# Tuning an antibody against an Accumulibacter transcriptional regulator

The target is a transcriptional regulator from Accumulibacter sp., possibly just one domain of it.

Target sequence: MNWPSLIQDLIGSGLTQAQIAARVDTGQSHISELYRGGRKQPGWSLGERLISLHRERCGKTEQAAA

The site is largely helical. It takes in target Ser5 to Ser13, the loop at Gly14, and helix residues including Gln19, Tyr35, Arg36, Arg57 and Cys58.

The binder is an antibody Fv with a heavy chain (HC) and a light chain (LC), each numbered sequentially.

Starting design: VH: QVQLQESGPGLVKPSETLSLTCTVSGGSVLIRGVQLGWIRQPPGKGLEWIGSILHAGSTNYNPSLKSRVTISVDTSKNQFSLKMNSMTAADTAVYYCARTQLPSLDDDVDGGGNAFAYWGQGTLVTVSS VL: QSALTQPPSVSGAPGQRVAISCTGSSANIGGGQGVHWYQQLPRTAPKLLIYGNSNRHSGVPDRFSGSQSGTSASLVITGLQPEDEADYFCQSYDAKPFFFVFGTGTKVTVL

This is the structural model for those sequences.
Amino acid sequence: MNWPSLIQDLIGSGLTQAQIAARVDTGQSHISELYRGGRKQPGWSLGERLISLHRERCGKTEQAAA
Amino acid sequence: QVQLQESGPGLVKPSETLSLTCTVSGGSVLIRGVQLGWIRQPPGKGLEWIGSILHAGSTNYNPSLKSRVTISVDTSKNQFSLKMNSMTAADTAVYYCARTQLPSLDDDVDGGGNAFAYWGQGTLVTVSS
Amino acid sequence: QSALTQPPSVSGAPGQRVAISCTGSSANIGGGQGVHWYQQLPRTAPKLLIYGNSNRHSGVPDRFSGSQSGTSASLVITGLQPEDEADYFCQSYDAKPFFFVFGTGTKVTVL
């Protein structure tokens, strides 16, 4: 998963980084790190919550990771 | 540099469908993190957002217009379009196409990642009975 | 509440300070959604001026500034110039469901 691109889509859909963090129950600084393309990957549970939020906000998401 | 230009008829009869197209040049119509939008302005009045379309095809519409509005993208022509059914005299306005800026770290911290930075020149649509 | 409330007009002499208020609700400005400001010169398209409450768009003079508190936002123009005579619109958005909302607009007159 390209986490910077996922975060960029969520911001473009009308969420701030703080709102993304609140929706997925993490710190805003963690969202900032993912957006900047930092070396950290989200844990599987956070990653699933981010993908679910992206589907909700951005609708017809790109095809499931093939 | 990204540029937007509206095209379509300037005159529409009551009850008919408005169809406008926005041609994007200097950049792709498909960009992650931006919204492609339509905004209108009745003569001498304020701005009203009609709706937007996102990269993956998801749409958001003004709740007051949602039942009669469709926005779509044609990637082969680098265009996006507005259709608005059941036009009335109240729909007479200048119609703008617009695109939001790309989000940045500073913008998204301050809640600014979705401001409309690119606008077409606008096209007057008159609904004449 | 489909529009953000702005005063219809404000005026000032060259060099003076004017402020334009933009009042929304807990569903938009009060929910942490950013406020954007647009300048519209006569018979032209709107131009992005301020985004995310306080960030100036590229090329915008520093005499334009924005702020947000509670359910309201403000655009301040200091050192008012004749070319600042225009209509000004704030914009925010509701997040649930998503929709953009513009302010009612303010005409700035330079005396």
């Amino acid at each position: 998963m390209n986490w910077p691109s996922l975060i960029q889509d969520l911001i473009g859909s009308g969420l701030t980084q703080a709102q993304i963090a609140a929706r997925v129950d993490t710190g805003q600084s963690h969202i900032s790190e993912l957006y900047r393309g930092g070396r950290k990957q989200p844990g599987w549970s956070l990653g699933e919550r981010l993908i679910s939020l992206h589907r909700e906000r951005c609708g017809k998401t790109e095809q499931a990771a093939a | 540099q990204v540029q937007l230009q509206e095209s379509g008829p300037g005159l529409v009869k009551p009850s008919e469908t408005l169809s406008l197209t926005c041609t994007v040049s200097g950049g792709s119509v498909l960009i992650r993190g931006v919204q492609l939008g339509w905004i209108r302005q009745p003569p001498g009045k304020g701005l009203e957002w009609i709706g937007s379309i996102l990269h993956a095809g998801s749409t958001n519409y003004n709740p007051s217009l949602k039942s009669r509005v469709t926005i779509s993208v044609d990637t082969s022509k680098n265009q996006f379009s507005l259709k608005m059914n059941s036009m009335t005299a109240a729909d007479t306005a200048v119609y703008y196409c617009a695109r939001t800026q790309l989000p940045s770290l500073d913008d998204d911290v301050d809640g600014g990642g979705n401001a409309f930075a690119y606008w077409g020149q606008g096209t007057l649509v008159t609904v004449s009975s | 509440q489909s529009a953000l409330t702005q005063p219809p007009s404000v005026s000032g002499a060259p060099g003076q300070r004017v402020a334009i208020s933009c009042t929304g609700s807990s569903a938009n400005i009060g929910g942490g959604q950013g406020v954007h400001w647009y300048q519209q010169l006569p018979r032209t398209a709107p131009k992005l001026l301020i985004y995310g409450n306080s960030n100036r768009h590229s090329g915008v003079p520093d005499r334009f500034s924005g702020s947000q508190s509670g359910t309201s936002a403000s655009l301040v123009i200091t050192g008012l110039q004749p070319e600042d005579e225009a209509d000004y619109f704030c914009q925010s958005y509701d997040a649930k469901p998503f929709f953009f909302v513009f302010g009612t607009g303010t005409k700035v007159t330079v005396l």

Structures and outcomes alike are computed, with nothing measured in a lab. Each mutant is built on the best design so far, the template, and compared with it.

## HC G113D + LC Y93N

HC Gly113 in CDR-H3 grazes target Ile11, and LC Tyr93 in CDR-L3 rests on target Gly14. What do polar replacements do?

The mutant is a poorer predicted binder. Its pose is uncertain, so neither substitution can be singled out.

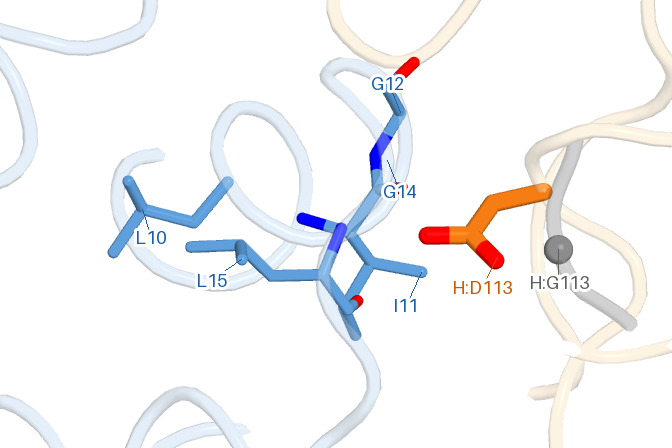
HC G113D laid onto the template's pose near target Ile11 and Gly12, with the old side chain gray, the new one orange and target residues blue. Each close-up shows one of several predicted models, with close polar atoms joined by dashes; the description keeps to bonds found in a majority of the models.

## HC A56Q + HC L105T

HC Ala56 in CDR-H2 brushes target Cys58 and Lys60, while HC Leu105 in CDR-H3 packs against target Tyr35 and Arg36. How do glutamine and threonine fare?

They score about level with the template, which stays. No reliable pose emerges, but the tie suggests that leucine is not essential.

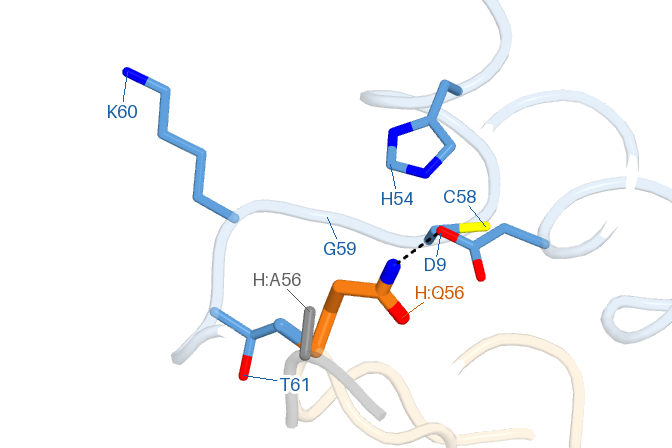
HC A56Q beside target Cys58 and Lys60.

## HC L105T + HC G113S

What if threonine again replaces HC Leu105, against target Tyr35 and Arg36, and serine replaces HC Gly113, at the edge of target Ile11?

Predicted binding is weaker, and the pose is unresolved. Both mutants that replace Gly113 fall behind, hinting that its small size or flexibility matters, though neither isolates it.

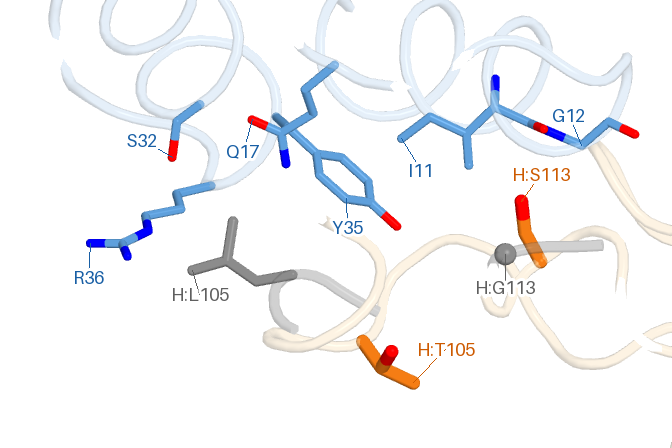
HC L105T + HC G113S laid onto the template's pose near target Ile11, Tyr35 and Arg36.

## HC R32N + HC L105D

HC Arg32 in CDR-H1 packs on target Ser5 and Asp9, forms a salt bridge with Asp9, and hydrogen-bonds through its backbone to target Gln8. HC Leu105 covers target Tyr35 and Arg36. Do asparagine and aspartate suit these places?

The mutant scores below the template and has no dependable pose. Neutral asparagine cannot form the salt bridge, a plausible cost, though the aspartate may contribute.

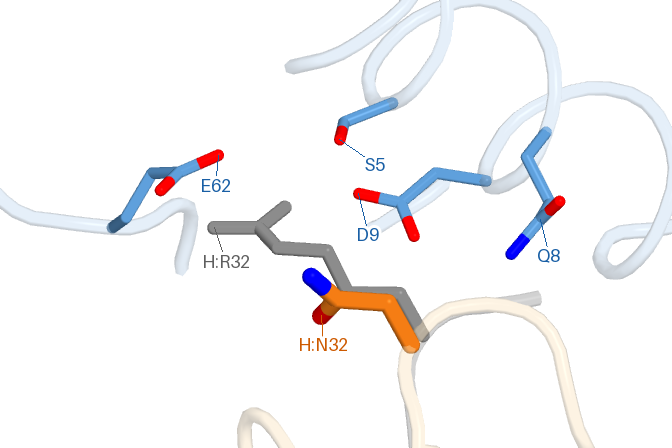
HC R32N laid onto the template's pose near target Ser5, Gln8 and Asp9.

## LC Y93V

LC Tyr93 lays its ring against target Gly14. What happens with the smaller valine?

Predicted binding is essentially unchanged, and the template stays. Valine's contacts are uncertain, but the ring appears dispensable in this template.

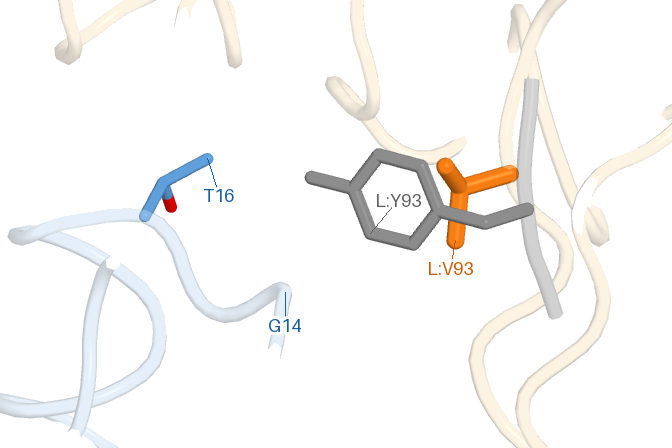
LC Y93V near target Gly14 and Thr16.

## HC D108E + LC Y93R

HC Asp108 in CDR-H3 leans on target Ile11, and LC Tyr93 on target Gly14. What comes of lengthening the acid and making the tyrosine an arginine?

The modelled interface deteriorates. Without a trustworthy pose, contacts cannot explain why.

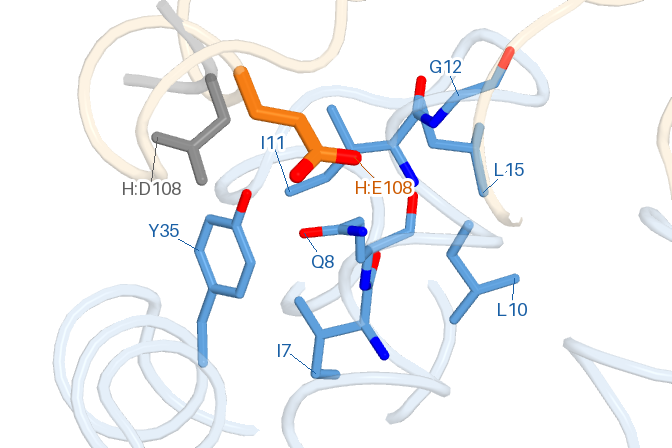
HC D108E laid onto the template's pose near target Ile11.

## HC S58W + HC N114T

HC Ser58 in CDR-H2 sits against target Cys58, and HC Asn114 in CDR-H3 skims target Gly12 and Gly14. How does the site take a large ring and a branched side chain?

This mutant is expected to be a weaker binder. Its placement is unclear, and either substitution could be responsible.

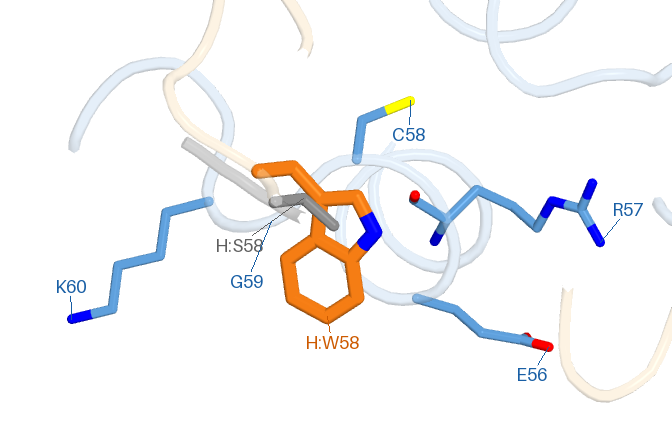
HC S58W near target Arg57 and Cys58.

## HC G33T

HC Gly33 in CDR-H1 lightly touches target Gln8, Asp9 and Gly12. What does adding a side chain do?

The mutant scores below the template. No firm pose is found, but threonine may crowd the helix or restrict a backbone shape that glycine allows.

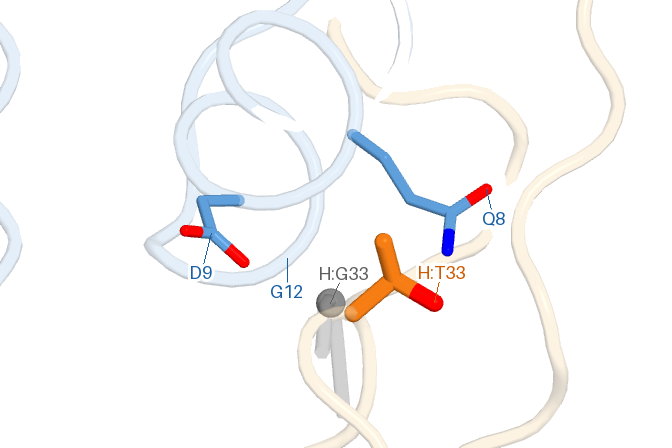
HC G33T laid onto the template's pose near target Gln8, Asp9 and Gly12.

## LC F98D

LC Phe98 in CDR-L3 packs against target Ser13 and Gly14. What follows when an acid replaces the ring?

The modelled interface improves greatly, and this becomes the template. LC Asp98 forms a salt bridge with target Arg57. HC Gln35, Ser58 and Asn114 gain hydrogen bonds to the backbone of target Ser13, Arg57 and Gly14, respectively. Meanwhile, HC Arg32 loses its hydrogen bond to target Gln8, and HC Pro103 loses its Gln8 packing and its bond to target Tyr35. The charge pair probably anchors a slightly shifted fit.

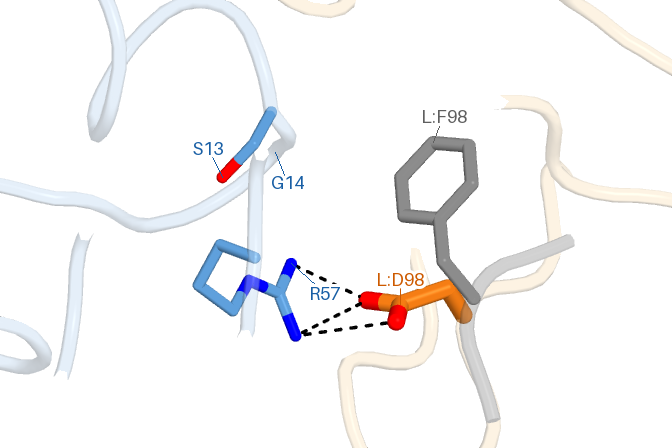
LC F98D with target Ser13, Gly14 and Arg57.

## HC R32S + HC S58L

HC Arg32 lies along target Ser5, Gln8 and Asp9, pairing with Asp9's charge. HC Ser58 touches target Cys58 and hydrogen-bonds to the backbone of target Arg57. Can serine and leucine do these jobs?

The pair makes a poorer predicted binder. HC Ser32 hydrogen-bonds to Asp9 and, through its backbone, to Gln8, while HC Leu58 merely packs on Arg57. Losing the salt bridge, the bond to Arg57 or both is the likely cost.

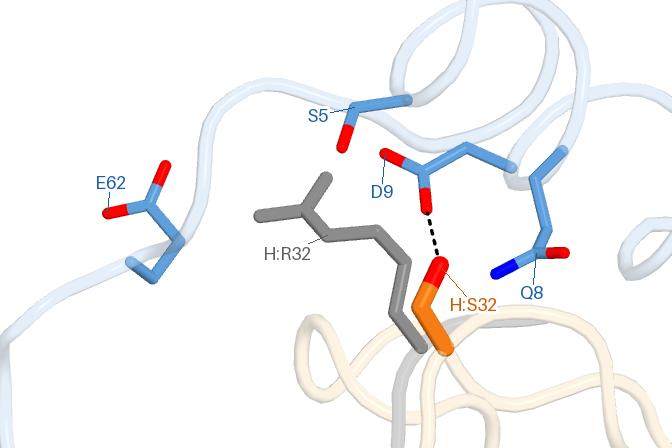
HC R32S with target Ser5, Gln8 and Asp9.

## HC A56R + HC L105F

HC Ala56 has only glancing contact with target Cys58 and Lys60, and HC Leu105 now rests on target Tyr35. What do larger side chains bring?

The mutant scores about the same, so the template is kept. HC Arg56 reaches target His54, and HC Phe105 packs on Tyr35 as leucine did. Extra bulk seems to add little at these positions.

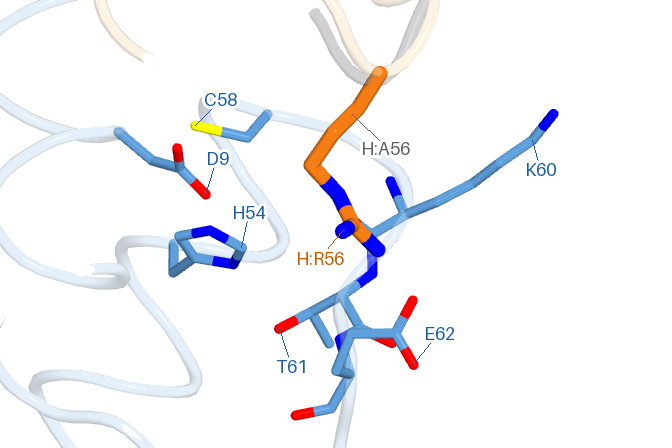
HC A56R near target His54, Cys58 and Lys60.

## HC P103R + HC L105P

In CDR-H3, HC Pro103 contacts target Ile11 and HC Leu105 contacts target Tyr35. What if the proline becomes arginine and the leucine becomes proline?

Predicted binding is stronger, and both substitutions enter the template. The backbone of HC Arg103 hydrogen-bonds to target Gln8 and Tyr35, HC Pro105 packs on Tyr35 and target Arg36, and HC Asp110 now meets target Thr16. Moving the proline frees a backbone NH and may reshape the loop, though the two effects cannot be separated.

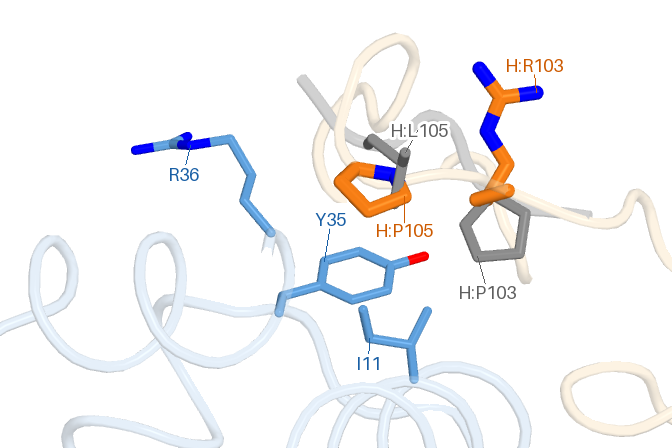
HC P103R + HC L105P with target Ile11, Tyr35 and Arg36.

## HC D110P

HC Asp110 in CDR-H3 packs against target Thr16. How does the loop respond to proline here?

The mutant is expected to be a much weaker binder. HC Pro110 makes no lasting contact. Hydrogen bonds from HC Arg103 to target Tyr35 and from HC Asp108 to target Gln17 disappear, and HC Pro105 slips off target Arg36 toward Ile7 and Gln8. Proline's constrained backbone probably distorts the wider loop.

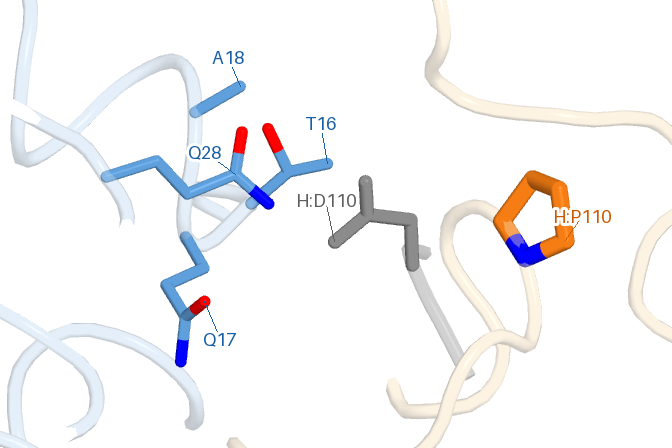
HC D110P near target Thr16, Gln17 and Ala18.

## HC Q35R + LC P97G

HC Gln35 in CDR-H1 hydrogen-bonds to the backbone of target Gly12 and Ser13, whereas LC Pro97 in CDR-L3 has no stable target contact. What do arginine and glycine change?

The modelled interface deteriorates sharply. HC Arg35 keeps the Ser13 bond but loses the one to Gly12, and brings its positive charge near target Arg57. LC Gly97 also lacks stable contact. Some contacts form elsewhere, but HC Arg103 loses both backbone bonds. Repulsion is a plausible cause, as is a looser CDR-L3.

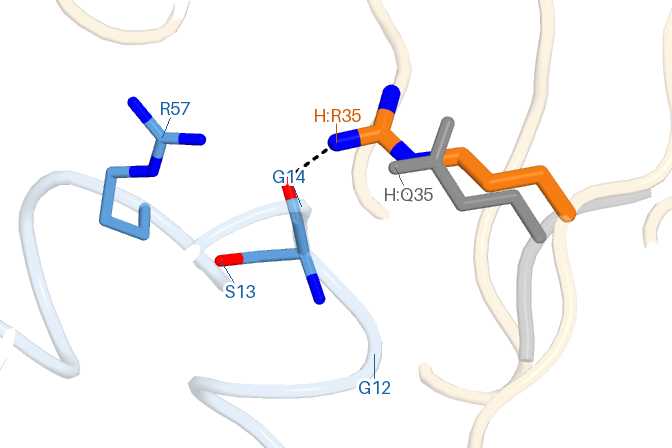
HC Q35R with target Gly12, Ser13 and Arg57.

## HC S58R + HC V109D

HC Ser58 bonds to the backbone of target Arg57 and touches target Cys58, while HC Val109 in CDR-H3 has no persistent contact. What happens when both become charged?

The mutant is a better predicted binder and takes over as the template. HC Arg58 keeps both contacts and adds a hydrogen bond to the backbone of target Glu56. HC Asp109 packs on target Thr16 and Gln17 and bonds to the backbone of Gln17 and Ala18, where HC Asp108 and Asp110 give up contacts. HC Arg103 gains packing on target Ile11, and the backbone of HC Ser104 bonds to target Tyr35.

Arginine may be meeting free carbonyls at the end of one helix, and aspartate free NH groups at the start of another. Neither is tested alone.

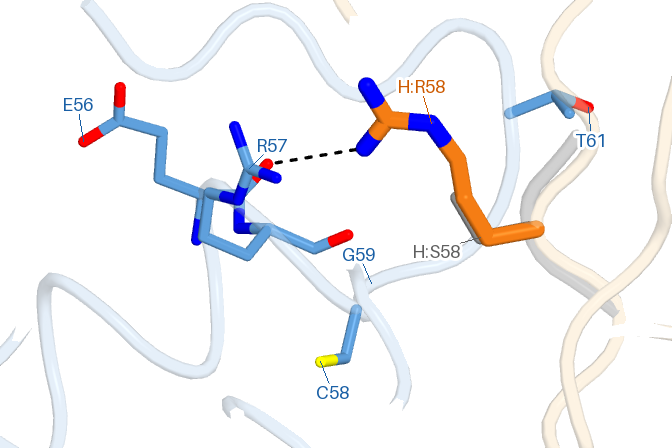
HC S58R with target Glu56, Arg57 and Cys58.

## What the target wants

The best design overall carries HC S58R + HC P103R + HC L105P + HC V109D + LC F98D. It scores far above the start, with a confidently modelled interface.

Final design: VH: QVQLQESGPGLVKPSETLSLTCTVSGGSVLIRGVQLGWIRQPPGKGLEWIGSILHAGRTNYNPSLKSRVTISVDTSKNQFSLKMNSMTAADTAVYYCARTQLRSPDDDDDGGGNAFAYWGQGTLVTVSS VL: QSALTQPPSVSGAPGQRVAISCTGSSANIGGGQGVHWYQQLPRTAPKLLIYGNSNRHSGVPDRFSGSQSGTSASLVITGLQPEDEADYFCQSYDAKPDFFVFGTGTKVTVL

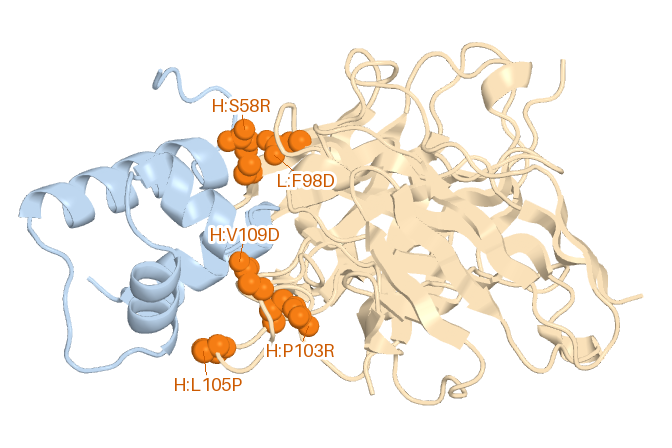
The final complex, with the target pale blue, the binder pale orange and side chains that differ from the start as orange spheres.

The predictions favor complementary charges: an acid at LC 98 for target Arg57, the only gain traced to a single substitution, and arginine at HC 32 for target Asp9.

They also favor polar side chains that bond to the target's backbone. HC Gln35 meets Gly12 and Ser13, HC Asn114 meets Gly14, HC Arg58 meets Glu56 and Arg57, and HC Asp109 meets Gln17 and Ala18. CDR-H3, with Arg103, Ser104 and Pro105, fits against target Tyr35 and Arg36. Contacts from HC Leu54 to target Ser13, LC Tyr93 to Ser13 and Gly14, and LC Gly31 and Gln33 to Gln19 round out the interface.

The predictions argue against proline at HC 110 and threonine at HC 33. On less direct evidence from paired substitutions, they also disfavor arginine at HC 35, tryptophan or leucine at HC 58, and replacing HC Gly113.